# Minibinder variants against the RimO N-terminal domain

The target was the MTTase N-terminal domain of ribosomal protein uS12 methylthiotransferase RimO from Chlorobium phaeobacteroides.

Target sequence: RSIFLLSLGCSKNTVDSERLIGQARRKGLSFTNEPDEADIVIINTCGFIADAKTESIDEILAAAEKRKNGEIEALYVMGCLSALYAAELRAELPEVDRFFGTADLPEILNILGTAYD

Starting binder sequence: PSTEEAGEKLVEEFDKLIRKGESIEDVARRFIKNIKNIRLLRMFRILLGKEYPSLLEYLAKIKQN

This is the structural model for those sequences.
Amino acid sequence: RSIFLLSLGCSKNTVDSERLIGQARRKGLSFTNEPDEADIVIINTCGFIADAKTESIDEILAAAEKRKNGEIEALYVMGCLSALYAAELRAELPEVDRFFGTADLPEILNILGTAYD
Amino acid sequence: PSTEEAGEKLVEEFDKLIRKGESIEDVARRFIKNIKNIRLLRMFRILLGKEYPSLLEYLAKIKQN
Repeated sequence: RSIFLLSLGCSKNTVDSERLIGQARRKGLSFTNEPDEADIVIINTCGFIADAKTESIDEILAAAEKRKNGEIEALYVMGCLSALYAAELRAELPEVDRFFGTADLPEILNILGTAYD
Repeated sequence: PSTEEAGEKLVEEFDKLIRKGESIEDVARRFIKNIKNIRLLRMFRILLGKEYPSLLEYLAKIKQN
């Protein structure tokens, strides 16, 4: 199984994404750069600037369609938009298997480890 | 126009009606009924729920249209 991670918006999200990838790879998890090949999609969102906010929501909505249609096995959303818009996103997007905030890296790695094994 | 631009424009139009004194729930129901594109509708609902937190419970009830 492979993971596609989309990192949006800001340099902090890029750093968090790189940390997630590095630690997940040490646990034997596989990543792909091809979204159409992925079994699991993770979107690391940004909500600090207007353009990143709406871009993040639109990317989540696109991935939610794939999840609903059975094209991916799991959809996870993390990052600052996930924290700022928690109530709104949870209410609208039952297709998302789990939402994480900005400091939840160990929890994300635990969920990914369980989904693989 | 992009889904992002269209969604923001719909919230701006919603704001105008609220400033005129129309009922928040009535206007929300009208807008949601008239938006045909499902991706735009979901974008609008997310943006609206953030701008008008009092609508979150109501929006949850009509999500199943």

Every structure and binding effect described here was computed rather than measured.

## 1. D26E/K50H

D26E/K50H, placed in the starting design, favorably shifted predicted binding and became the baseline. In binder helix 3, K50 had hydrogen-bonded to the backbone of target L84 and rested against Y85 and E88. H50 kept that packing but hydrogen-bonded to E88 instead. Position 26, in helix 2, made no lasting target contact with either residue, so histidine seemed the likelier contributor, though it was not tested alone.

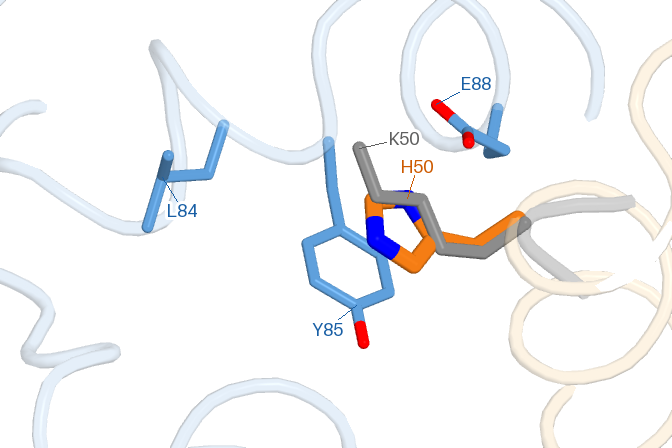
K50H beside target L84, Y85 and E88, with the old side chain gray, the new one orange and target residues blue. Throughout, dashed lines are the polar contacts of just the one model drawn; the text goes by what most predictions agree on, which may be fewer bonds.

## 2. E4N/K63R

With E4N/K63R, the complex was expected to form about as readily, and the baseline stayed. In helix 1, asparagine removed a negative charge near target D58 but gave up contacts with E55 and D58, keeping only T54. The loop residue K63 had only grazed target A91, whereas arginine hydrogen-bonded to its backbone and formed a salt bridge with E92. Gains and losses may have canceled.

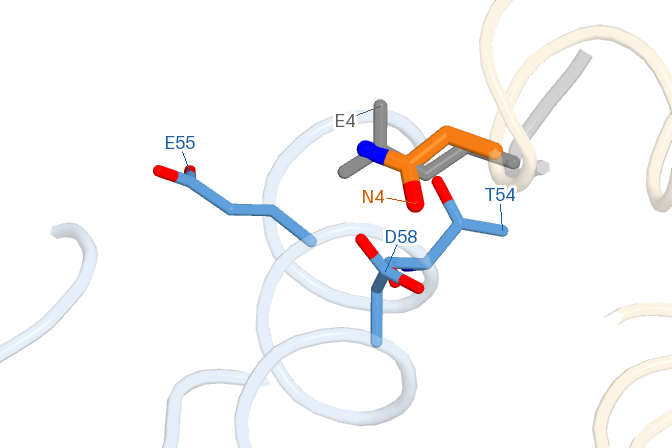
E4N near target T54, E55 and D58.

## 3. L47P

L47P was classified as strongly affinity-reducing in the prediction and was dropped. Binder L47 had rested against target T54, and the variant could not be reliably placed on the target. Proline lacks a backbone amide hydrogen and probably distorted helix 3, besides removing the leucine contact.

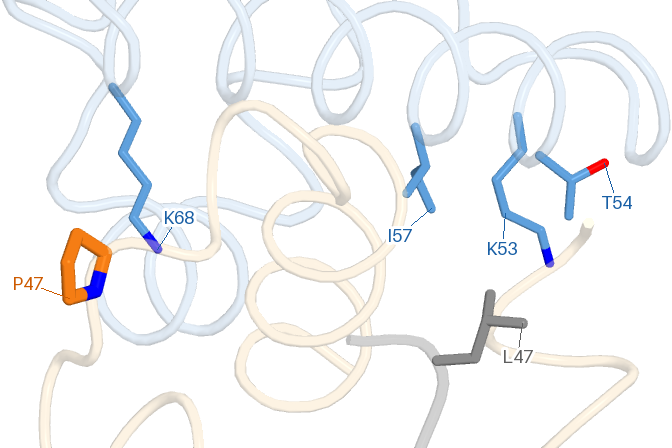
L47P laid onto the baseline's binding arrangement, with target K53, T54, I57 and K68.

## 4. E4L/L47Q

In silico, the E4L/L47Q variant's affinity declined relative to the baseline, which was retained. Binder L4 touched target T54 but lost glutamate's contacts with E55 and D58. Polar Q47 only brushed T54, and binder E8 came away from it too. Looser packing around this threonine was a plausible cause.

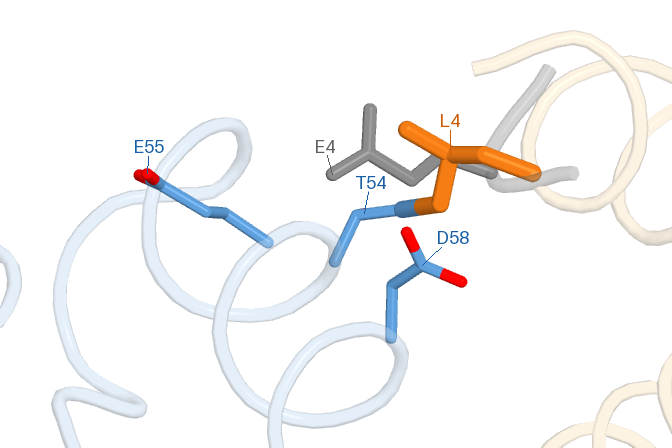
E4L near target T54, E55 and D58.

## 5. G49Q/K63F

G49Q/K63F shifted predicted binding very unfavorably and was discarded. Q49, in helix 3, skimmed target E88 just as glycine had, while F63 lost lysine's faint contact with A91. Elsewhere, binder H50 lost its backbone hydrogen bond to target E88, L56 left E88, and E4 left D58. The substituted residues' own contacts did not explain so large a decline.

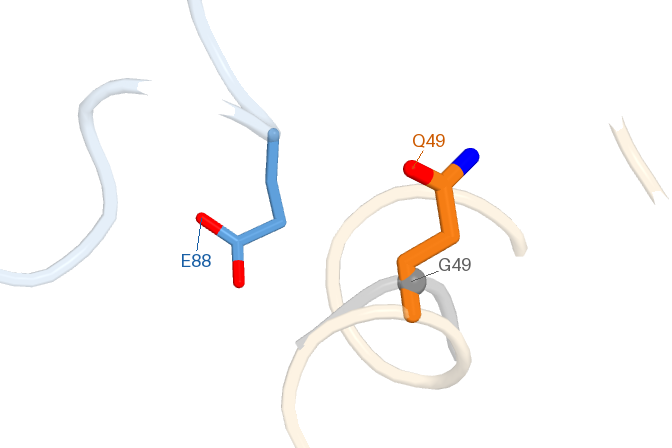
G49Q beside target E88.

## 6. R42K/M43A

With R42K/M43A, the complex was predicted to form far less readily, so neither substitution was kept. In helix 3, R42 had formed salt bridges with target E92 and E95, hydrogen-bonded to the E92 backbone and leaned on L61. M43 had covered target I57, D58 and L61. No dependable complex emerged for the variant. Lysine offers fewer hydrogen-bond donors than arginine, and alanine far less nonpolar surface than methionine, so either could have been responsible.

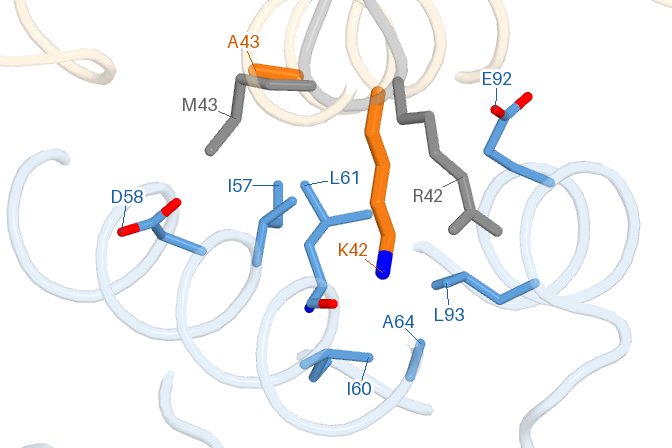
R42K/M43A laid onto the baseline's binding arrangement, with target residues including I57, D58, L61 and E92.

## 7. E4P/A60Q

E4P/A60Q was computed to be affinity-enhancing and became the baseline. Binder P4 lost contact with target E55 but still lay against T54 and D58, without glutamate's repelling charge. Proline is often tolerated at the start of a helix. In helix 4, Q60 reached target A91, where alanine had made no lasting contact. Binder L56 also met target A87, and K63 hydrogen-bonded to the A91 and E92 backbones. Either substitution may have driven the gain.

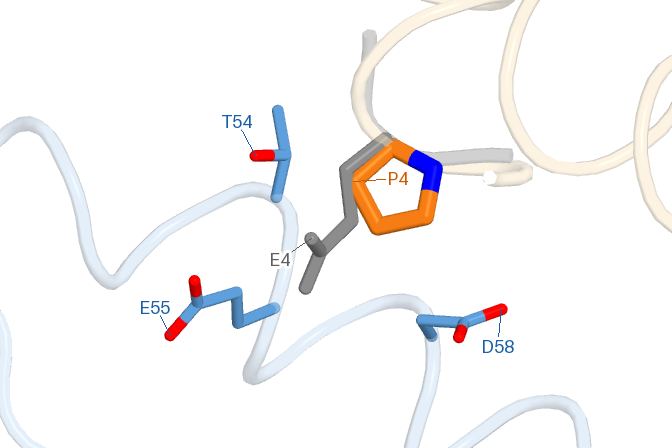
E4P near target T54, E55 and D58.

## 8. G49S

The G49S variant's modelled affinity improved over the baseline, and it was carried forward. The contacts offered little explanation: serine, like glycine, only grazed target E88, binder K63 lost its hydrogen bonds to the target backbone, and binder E8 moved near the like-charged target D51. Serine may have steadied helix 3 by replacing a flexible glycine, although the earlier glutamine variant suggested that removing glycine was not always enough.

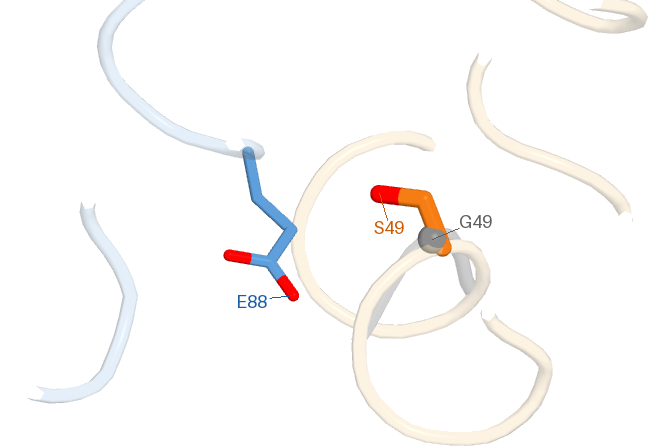
G49S beside target E88.

## 9. A6E

A6E left predicted binding about where it was and was not adopted. Neither residue at this helix 1 position held a contact with the target. Binder S49 settled against target E88 and Q60 gained a hydrogen bond to E92, without evident benefit.

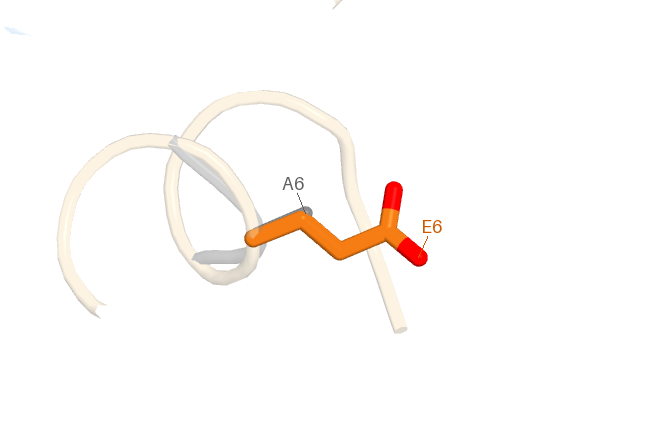
A6E, with no target residue close enough to be drawn.

## 10. R39N/S49K

With R39N/S49K, the complex was expected to form much less readily, and the baseline stood. In helix 3, R39 had made a salt bridge with target D58, hydrogen-bonded to its backbone and lain across L61 and A62. The shorter, neutral asparagine kept only L61. Binder K49 pressed against target E88 and gained a salt bridge with E92, but this apparently could not replace the arginine's hold on D58.

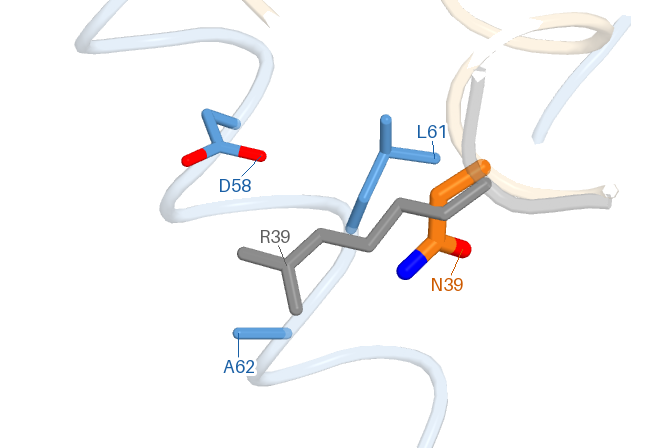
R39N near target D58, L61 and A62.

## 11. P4V/L56S

P4V/L56S was predicted to be affinity-reducing and was set aside. Binder V4 kept proline's contacts with target T54 and D58 and added E55. In helix 4, the small, polar S56 lost leucine's contact with target A87. Binder L47 also left target T54, while K63 regained a hydrogen bond to the A91 backbone. The lost leucine packing may have outweighed the additions.

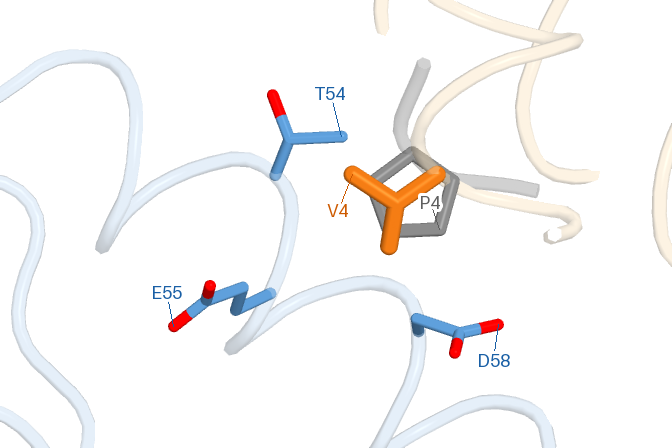
P4V near target T54, E55 and D58.

## 12. R39K/R45E

In silico, the R39K/R45E variant's affinity fell far below that of the baseline, which stayed. The variant had no trustworthy placement on the target. Binder R45, in helix 3, had packed against target E92 and formed a salt bridge with it, so glutamate there would be expected to repel. K39 preserved the positive charge but may not have reproduced arginine's bonding to target D58.

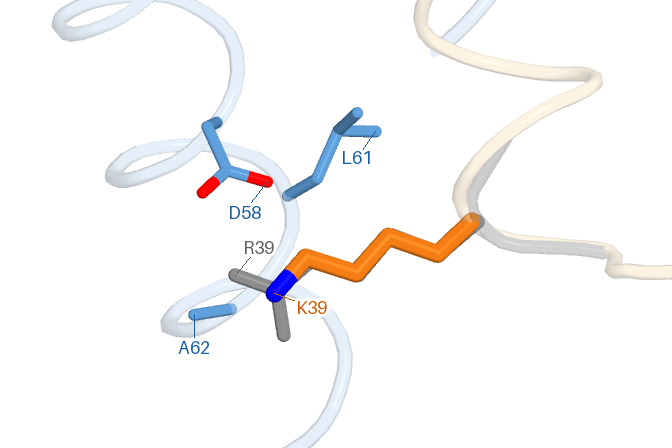
R39K laid onto the baseline's binding arrangement, with target D58, L61 and A62.

## 13. P4D/R42Y

P4D/R42Y moved predicted binding sharply in the unfavorable direction and was dropped. Binder D4 left target D58 and hydrogen-bonded along the backbone from D51 to T54, though close to D51's negative charge. Binder S2 and T3 gained contacts, and E8 traded target T54 for a salt bridge with K53. Y42 still lay against target L61 and E92 but lost arginine's hydrogen bond and its salt bridges to E92 and E95. The new helix 1 contacts seemingly could not compensate.

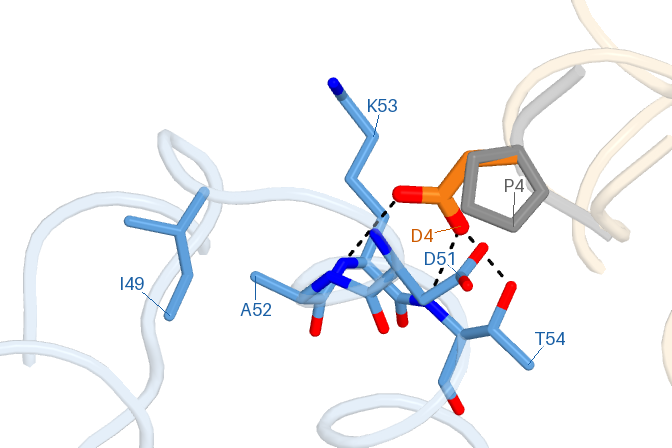
P4D with the baseline binder laid onto the variant's binding arrangement, near target D51, A52, K53 and T54.

## 14. L47N

With L47N, the complex was computed to form far less readily, so leucine stayed. Binder L47 had packed against target K53 and T54, whereas asparagine made only glancing contact with K53, I57 and Y85. The binder shifted on the target, and its P4 came away from D58. Together with the proline and glutamine variants, this suggested that a nonpolar, helix-compatible side chain here helped seat the binder.

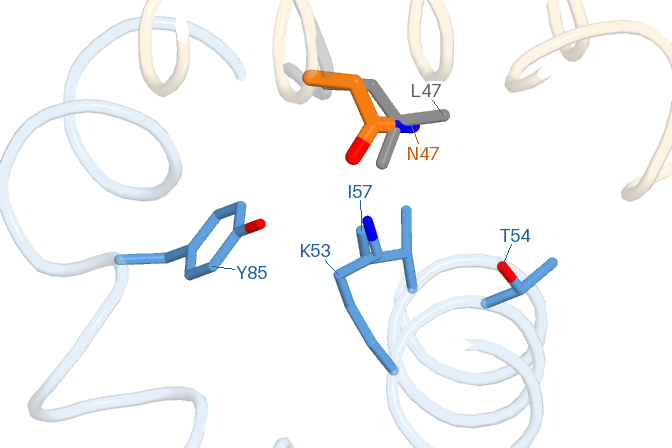
L47N among target K53, T54, I57 and Y85.

## 15. R39F/R42K

R39F/R42K was classified as affinity-reducing in the model and was not kept. Binder F39 rested against target E65, abandoning arginine's contacts with D58, L61 and A62. K42 stayed against target L61 and E92 but lost the hydrogen bond and the salt bridges to E92 and E95. Positive charge alone appeared insufficient at position 42, perhaps because arginine's broad guanidinium group bridges neighboring carboxylates better.

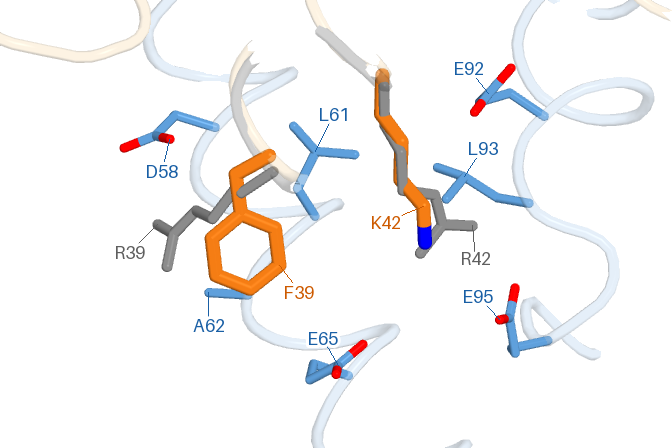
R39F/R42K with target residues including D58, L61, E65, E92 and E95.

## 16. E8L/H50K

The E8L/H50K variant's predicted affinity was on par with the baseline, which remained. In helix 1, L8 kept contact with target T54, shedding both glutamate's hydrogen bond to it and the like charge near D51. Binder K50 still packed against target Y85 and E88, exchanging the E88 hydrogen bond for one to the L84 backbone. Either lysine was about as good as histidine here, or E8L offset the difference.

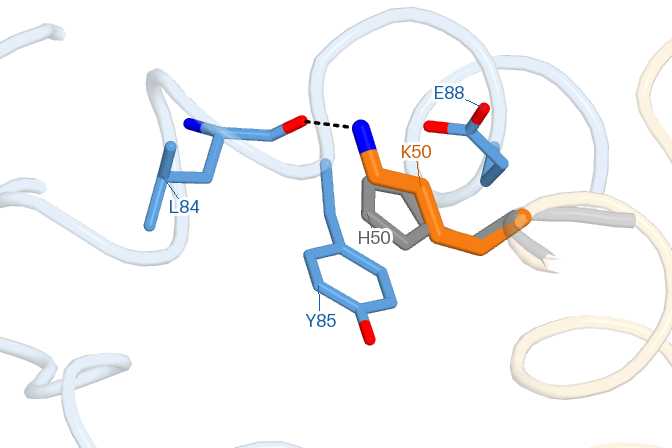
H50K beside target L84, Y85 and E88.

## Final design and target preferences

The best design came from variant 8 and carried E4P/D26E/G49S/K50H/A60Q. Its predicted binding was far better than the starting design's, and its interface was modelled with confidence.

Final binder sequence: PSTPEAGEKLVEEFDKLIRKGESIEEVARRFIKNIKNIRLLRMFRILLSHEYPSLLEYLQKIKQN

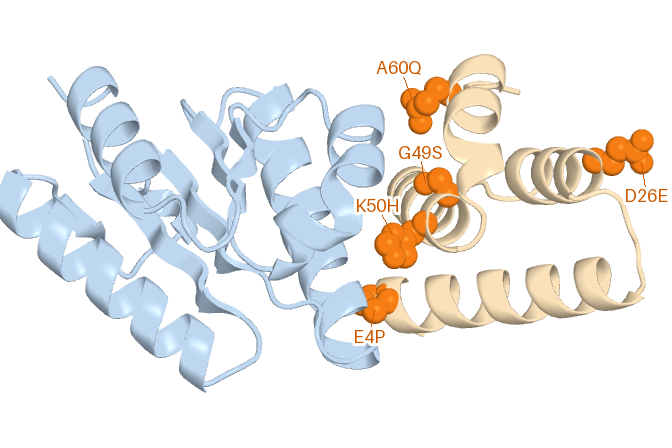
The final complex, with the target pale blue, the binder pale orange and side chains that differ from the start as orange spheres.

The predictions favored a binder whose helix 3 matched the target's acidic residues with arginines: R39 for target D58, R42 for E92 and E95, and R45 for E92. Every variant that replaced one fared worse, even with lysine, though each carried another substitution. Nonpolar binder residues accompanied them, with M43 on target I57 and L61, I46 on I57, Y85 and L89, and L47 on K53 and T54. Position 47 had the most direct support, while I46 was never varied.

Around this core, the predictions favored serine over glycine at binder position 49 and accepted histidine or lysine at 50, against target Y85 and E88. P4 on target T54 and D58, L56 on A87 and Q60 on A91 belonged to the best design, although their separate contributions were unresolved. The predictions argued against proline or polar amides at binder position 47, against a variant pairing a shortened M43 with loss of R42, and against trading the central arginines for extra contacts at the edges.